The target is a pyridoxamine 5'-phosphate oxidase from Nitrososphaeria, possibly a single domain of it. The site combines a helical stretch rich in hydrophobic residues and lysines with neighbouring strands and loops.

Target sequence: MNVENFPFENASYINLETYRKNKQGVRTPVWFVSKNDNIYVVTRENTGKVKRIRNNNEVKIAKCDFRGKVKGPWITARAHIIEQESKEILELRNKKYGFKAKLANLFTLTKGNYVVIAIQI

Starting binder, a 124-residue nanobody: QVQLQESGGGLVQPGGSLRLSCAASGRTSSRTVMGWFRQAPGKGREFVASIFVGRPYTDYTDSVKGRFTISRDNAKNTMYLQMNNLKPEDTATYYCARFDFTPGEDPALDFEHWGQGTQVTVSS

The predicted pose of the binder on its target:
Amino acid sequence: MNVENFPFENASYINLETYRKNKQGVRTPVWFVSKNDNIYVVTRENTGKVKRIRNNNEVKIAKCDFRGKVKGPWITARAHIIEQESKEILELRNKKYGFKAKLANLFTLTKGNYVVIAIQI
Amino acid sequence: QVQLQESGGGLVQPGGSLRLSCAASGRTSSRTVMGWFRQAPGKGREFVASIFVGRPYTDYTDSVKGRFTISRDNAKNTMYLQMNNLKPEDTATYYCARFDFTPGEDPALDFEHWGQGTQVTVSS
Repeated sequence: MNVENFPFENASYINLETYRKNKQGVRTPVWFVSKNDNIYVVTRENTGKVKRIRNNNEVKIAKCDFRGKVKGPWITARAHIIEQESKEILELRNKKYGFKAKLANLFTLTKGNYVVIAIQI
Repeated sequence: QVQLQESGGGLVQPGGSLRLSCAASGRTSSRTVMGWFRQAPGKGREFVASIFVGRPYTDYTDSVKGRFTISRDNAKNTMYLQMNNLKPEDTATYYCARFDFTPGEDPALDFEHWGQGTQVTVSS
């Protein structure tokens, strides 16, 4: 296991900035996991961030608190959507967030599939 | 400001019953979940039961289903855990907790607060 999750070690949230067609940024604090120096975000397919990434795969990310207050530098990265659920990524997310992930899922009673945003720094 | 205070712990024989209370302060919302967690010596803190403030949902860890009942009194802003048919493995410090989740596309934890804990000891 890599001790250094560069530069997101010990962080619970990143602020994910995605872009509209007119280049306006939309910032969303999200949970994430790290694997093999990549960042992965589990989210619902029918969300604005997924639609924006499908249109423009340039994103910016920064450490933040749960409210989105930025706690580190912004990093420009490339994102793409893994169209099917990744069992391994879901297991990492559940391990990292535990019962909080279970509780959060109850608020999001199914409206569609989950997808994974893969973010390459 | 949110404050949580547990009470109702004690020493009880196997097969006995206890009722834990968690007196709470502060405003709640439909995205507030309250719960009970426990920690035995040398072990991590584990989930026991949860109740949504604004929805008719409760949940329990498997080992307590049918024996424990979580409930809430809105007027007193107090959560309860009725523990029946207690077993030695239920021995632990019991904590109440409150979690508030953000609105928006993907709910995330907004606020987390824990009580001080109350001891439950089950021994013959």

Numbering is sequential along each chain and follows no antibody scheme. All structures and binding outcomes here are computed predictions, not measurements. Each variant is built on, and compared with, the best design so far, called the incumbent.

## Glu105 to Asp

Against the starting design, this CDR3 variant's predicted binding is judged worse. The acidic side chain is shorter, but neither design docks reliably, so contacts offer no explanation.

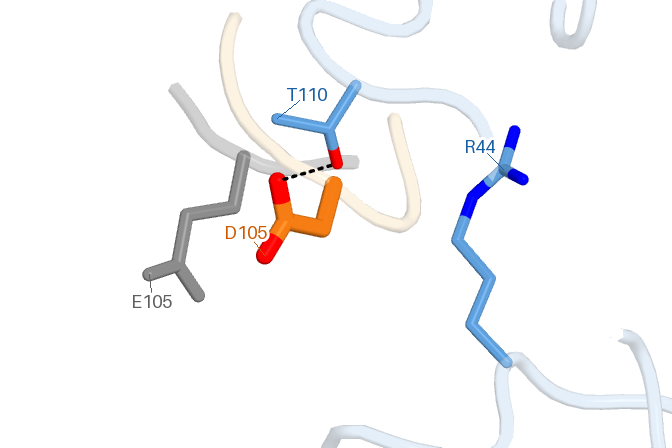
Glu105 to Asp near target Arg44 and Thr110, with the old binder overlaid on the new pose, the old side chain gray, the new orange and target residues blue. The close-ups each come from a single predicted structure, whose polar contacts are dashed; only those that persist from model to model count as bonds in the text.

## Phe52 to Pro

For this binder, Phe52 to Pro in CDR2 is predicted to be binding-neutral. The model finds no dependable placement with either residue.

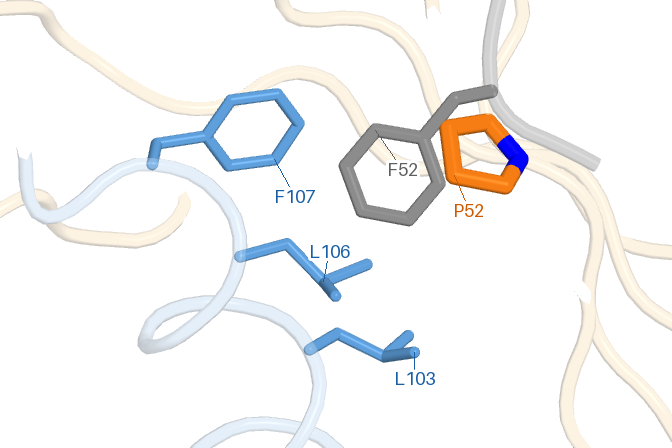
Phe52 to Pro beside target Leu103, Leu106 and Phe107.

## Phe52 to Met, Asp106 to Ser

With these CDR2 and CDR3 substitutions, computed binding appears unaffected. The pose remains uncertain, and the starting design stays the incumbent.

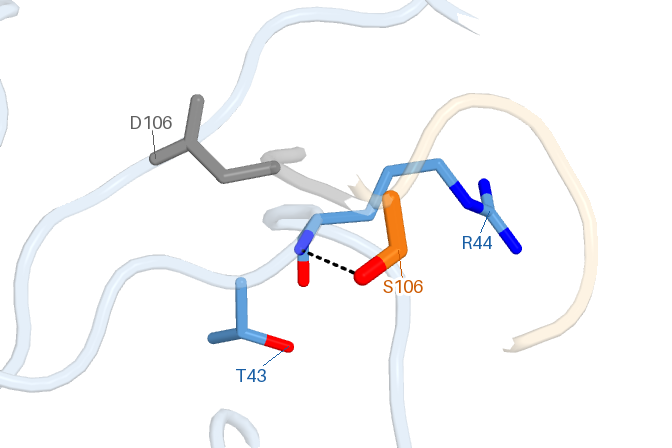
Asp106 to Ser near target Thr43 and Arg44, with the old binder overlaid on the new pose.

## Asp110 to Lys

In this CDR3 variant, the binder's predicted hold is stronger. A credible pose emerges, with Lys110 against target Phe66, perhaps because its long hydrocarbon stem suits the ring better than a short carboxylate. The variant becomes the incumbent.

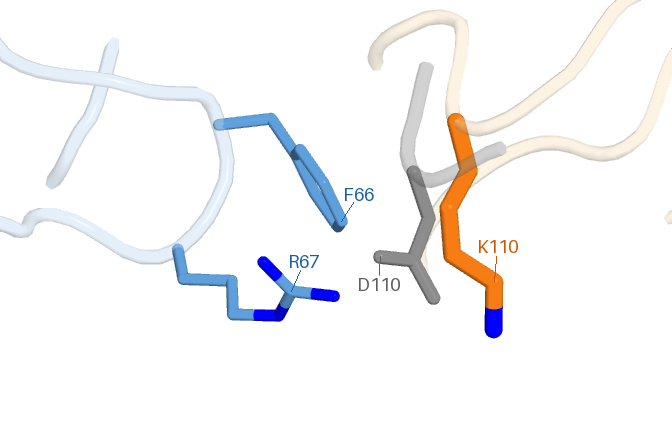
Asp110 to Lys beside target Phe66 and Arg67.

## Phe101 to Ser

The modelled binding of this CDR3 variant is judged worse. The binder's Phe101 rests on target Leu103, Ala104 and Phe107, and with serine the pose is no longer dependable. A small polar side chain probably cannot cover this hydrophobic patch.

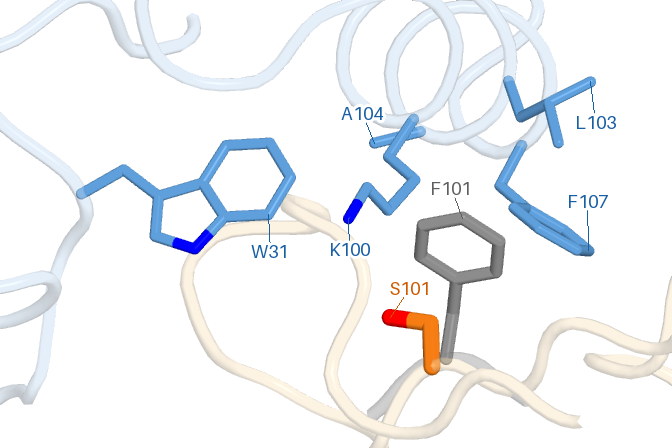
Phe101 to Ser, overlaid on the earlier pose, near target Leu103, Ala104 and Phe107.

## Arg31 to Asn

Arg31 to Asn in CDR1 is expected to be binding-neutral. Both residues touch target Phe107, suggesting that the charge is dispensable. The binder's Ala108 loses contact with target Trp31, at no evident cost.

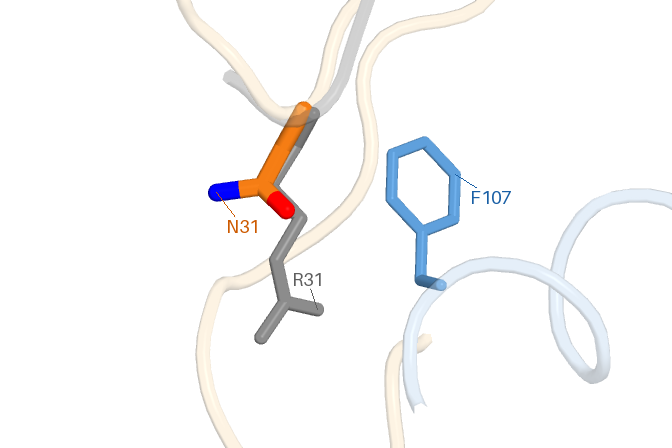
Arg31 to Asn beside target Phe107.

## Pro107 to Ile

With isoleucine at this CDR3 position, predicted binding appears unaffected. It keeps proline's contacts with target Phe107 and Thr108 and adds Ala104, but the extra contact brings no advantage, and proline stays.

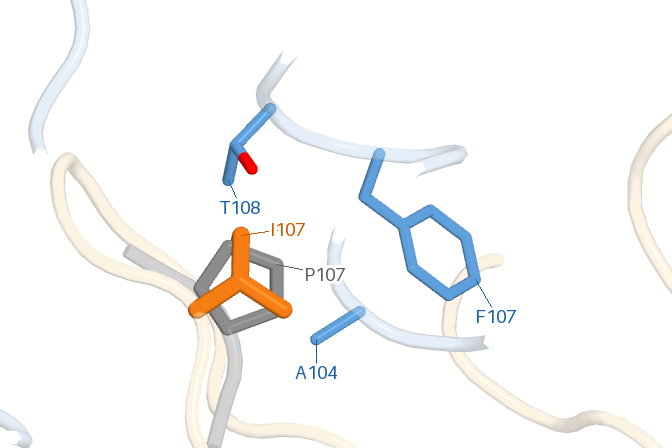
Pro107 to Ile beside target Ala104, Phe107 and Thr108.

## Ala108 to Glu

In this CDR3 variant, the computed hold is weaker. Alanine sits against target Tyr13 and Trp31, whereas glutamate leaves the binder without a reliable pose. Burying a charge among these rings is probably costly.

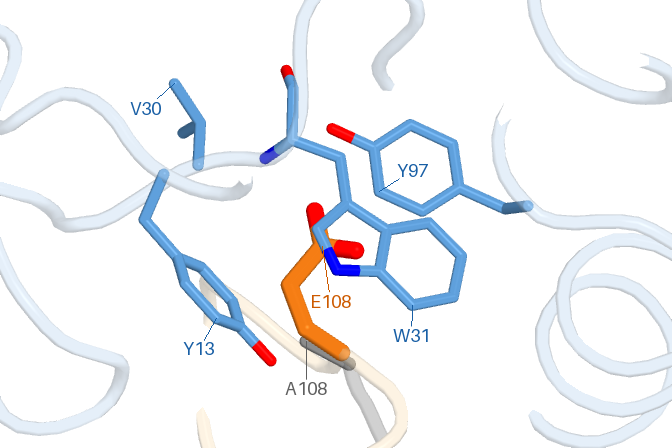
Ala108 to Glu, overlaid on the earlier pose, near target Tyr13, Val30 and Trp31.

## Glu105 to Asp, Ala108 to Leu

This variant's predicted binding is judged far better. Leu108 keeps alanine's contacts with target Tyr13 and Trp31 and also reaches Pro29, Val30 and Phe66, plausibly filling a hydrophobic pocket. The binder's residue 105 still touches target Thr47, but its salt bridge moves from Lys49 to Lys111, and the binder's Asp106 picks up target Thr28.

Asp105 alone fared worse in the starting design, but neither substitution is isolated in this background, so the credit cannot be divided. Both are carried forward.

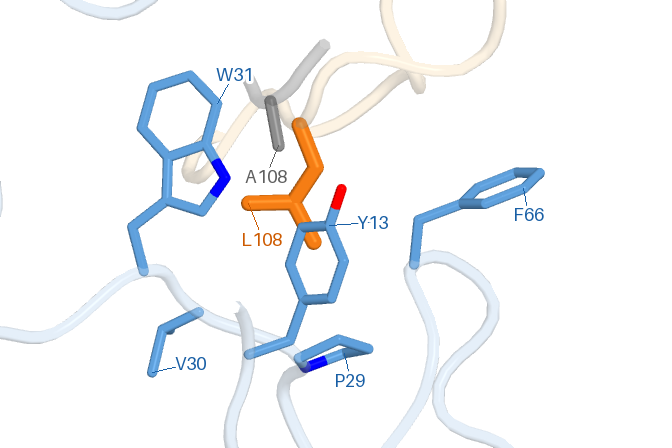
Ala108 to Leu among target Tyr13, Pro29, Val30, Trp31 and Phe66.

## Ser30 to Leu, Pro107 to Leu

Together, these substitutions are predicted to hinder binding greatly. Residue 30 in CDR1 only grazes target Phe107 either way, and Leu107 adds target Ala104, as isoleucine did. However, the binder's Asp105 loses its salt bridge to target Lys111, and its Arg55 loses a hydrogen bond to the backbone of target Leu106. These indirect losses may contribute, though neither substitution can be singled out.

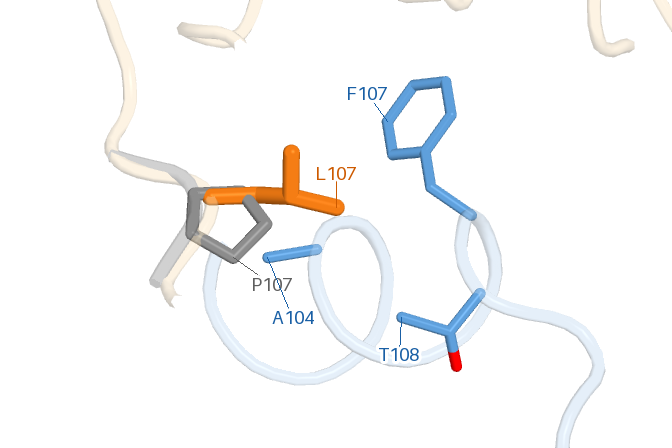
Pro107 to Leu beside target Ala104, Phe107 and Thr108.

## Asp105 to Ser, Lys110 to Tyr

With this pair, modelled binding appears greatly diminished. Ser105 gives up target Thr47 and the Lys111 salt bridge and just brushes Arg44, while Tyr110 scarcely reaches target Phe66. The pose shifts, separating the binder's Phe101, Thr102 and Asp106 from target Ala104, Phe66 and Thr28, respectively. Either substitution could be responsible.

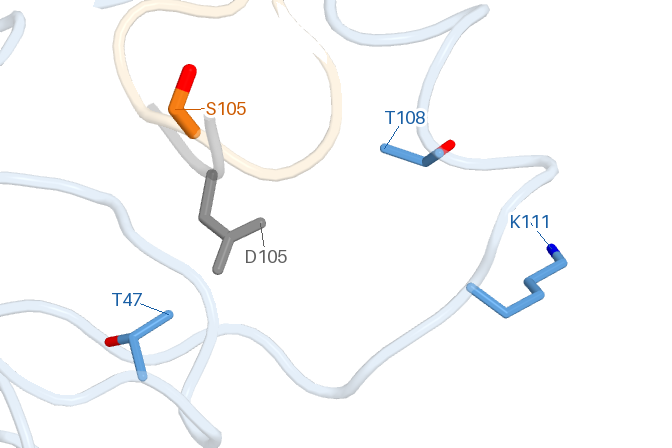
Asp105 to Ser near target Thr47, Thr108 and Lys111.

## Phe52 to Pro, revisited

In this variant, the predicted hold is stronger. Phenylalanine lies against target Leu106 and Phe107, while proline only skims Leu106, and the binder's Arg55 loses its hydrogen bond there. The binder's framework Trp114 gains contact with target Phe99.

The contacts do not readily explain the gain, though a smaller residue may let the binder settle differently. Neutral in the starting design, this substitution now joins the incumbent, showing that background matters.

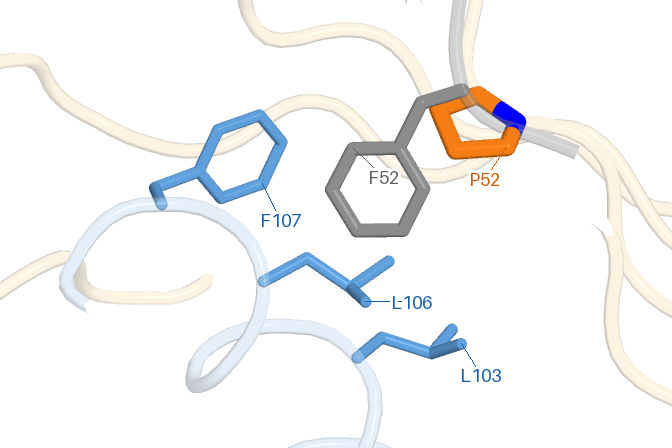
Phe52 to Pro beside target Leu103, Leu106 and Phe107.

## Asp105 to Pro

This variant's computed binding is judged worse. Proline cannot form the salt bridge to target Lys111 and makes only glancing contact with Arg44, Thr47 and Thr108. The binder's Asp106 gains packing on target Thr43 but leaves Thr28 and Val30, and its Pro107 leaves target Phe107. Lost charge and a constrained backbone may both matter.

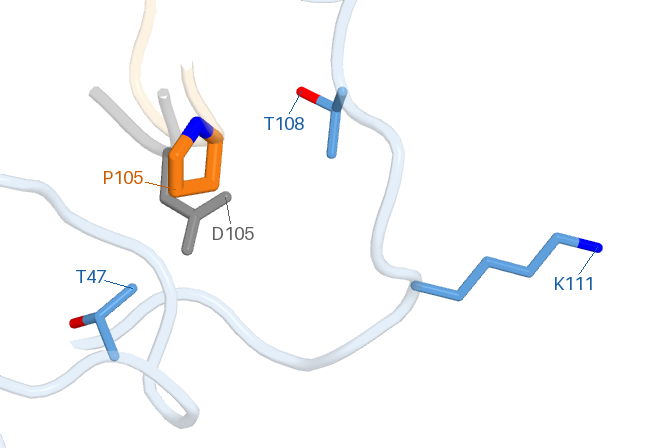
Asp105 to Pro near target Thr47, Thr108 and Lys111.

## Asp106 to Tyr, Leu109 to Tyr

These CDR3 substitutions are predicted to hinder binding severely. Asp106 makes a hydrogen bond to target Thr43 and a salt bridge to Lys49, whereas tyrosine merely rests on Pro29 and Val30. Tyr109 still touches target Lys100 but lacks leucine's backbone hydrogen bond to Tyr13. The binder's Asp105 also loses target Lys111. The broken polar network is a likely cause, though the two substitutions are not separated.

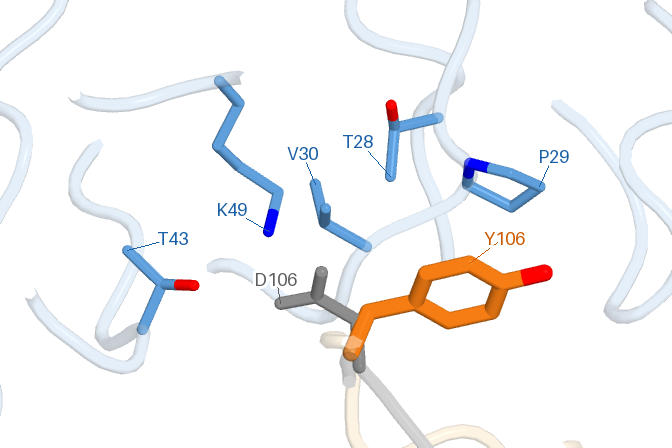
Asp106 to Tyr near target Thr28, Pro29, Val30, Thr43 and Lys49.

## Val33 to Thr, Pro52 to Arg

With these substitutions, predicted binding appears diminished. In CDR1, threonine loosens valine's packing on target Leu103 and Phe107. Arg52 adds a hydrogen bond to the backbone of target Leu106 and contact with Phe107, and the binder's Phe47 meets target Lys102. A hydroxyl on the hydrophobic patch or renewed bulk at position 52 could outweigh those gains.

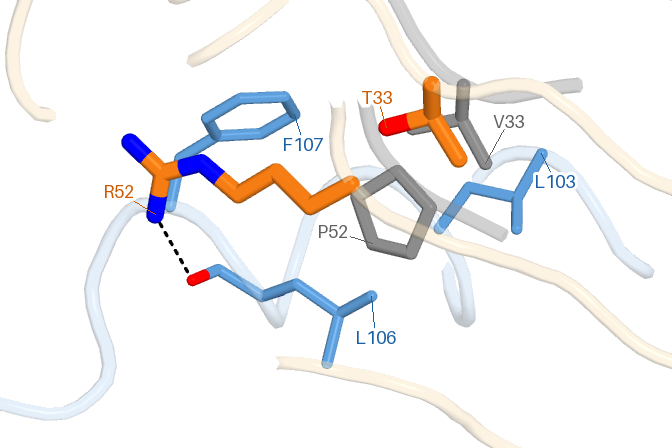
Val33 to Thr and Pro52 to Arg beside target Leu103, Leu106 and Phe107.

## Leu108 to Tyr

In this variant, the modelled hold is far weaker. Tyrosine keeps target Tyr13, Val30 and Trp31 but loses Pro29 and Phe66. The surrounding loop rearranges its contacts: Asp106 gains a hydrogen bond to the backbone of target Arg44, Phe111 replaces Thr102 on target Phe66, and Asp105 loses its salt bridge to target Lys111. The rigid ring is probably too large or the wrong shape for the pocket.

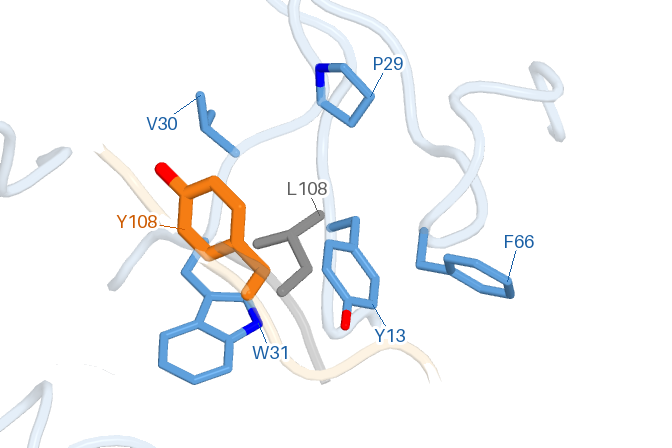
Leu108 to Tyr among target Tyr13, Pro29, Val30, Trp31 and Phe66.

## Gly54 to Ser

This CDR2 variant's predicted binding is judged equivalent. Neither residue keeps up any contact with the target, which probably explains the tolerance. Glycine stays.

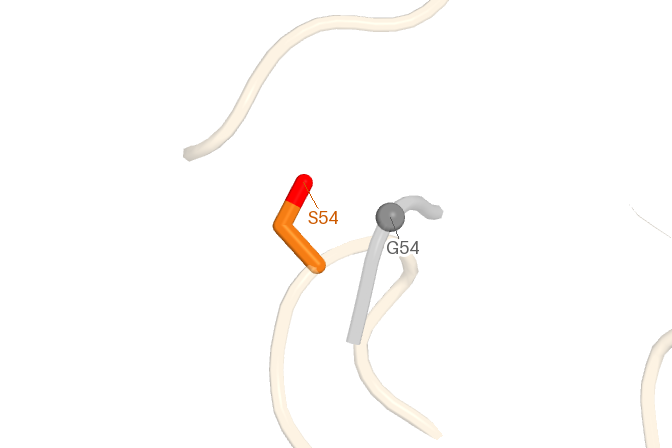
Gly54 to Ser, with no target residue near enough to draw.

## Leu109 to Met

Leu109 to Met is computed to be binding-neutral. Methionine preserves the packing on target Lys100 but not the backbone hydrogen bond to Tyr13, suggesting that this bond is dispensable. The binder's Phe47 gains target Lys102 while its Trp114 loses target Phe99. Leucine stays.

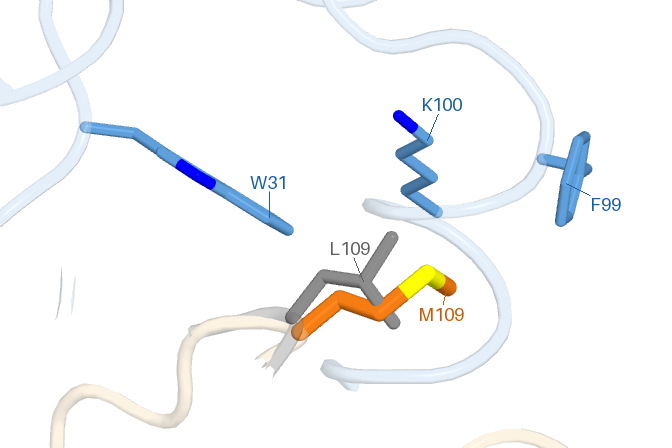
Leu109 to Met near target Trp31, Phe99 and Lys100.

## What the target wants

The best design carries Phe52 to Pro, Glu105 to Asp, Ala108 to Leu and Asp110 to Lys. Its predicted binding is far better than that of the start, and the modelled interface is moderately confident.

Final sequence: QVQLQESGGGLVQPGGSLRLSCAASGRTSSRTVMGWFRQAPGKGREFVASIPVGRPYTDYTDSVKGRFTISRDNAKNTMYLQMNNLKPEDTATYYCARFDFTPGDDPLLKFEHWGQGTQVTVSS

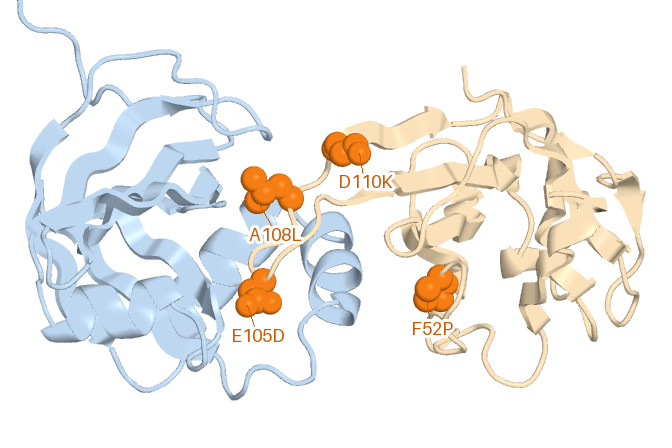
The final complex, with the target pale blue, the binder pale orange and the substituted side chains as orange spheres.

The predictions favor an interface carried mainly by CDR3, with two hydrophobic anchors. The binder's Phe101, supported by Val33, covers target Leu103 and Phe107. A medium aliphatic residue, Leu108, fits among target Tyr13, Pro29, Val30, Trp31 and Phe66, with the binder's Lys110 also against Phe66.

Around these anchors, the models favor acids facing the target's lysines. Asp105 pairs with target Lys111 and Asp106 with Lys49. The binder's Asp59 and Glu112, both untested, pair with target Lys102 and Lys100. Proline is favored at binder position 52 once CDR3 is seated, while positions 31, 54, 107 and 109 each tolerate at least one alternative.

The predictions argue against serine at 101, an acid or a bulky ring at 108, and changes that pull Asp105 from target Lys111, a loss shared by every variant with far weaker predicted binding.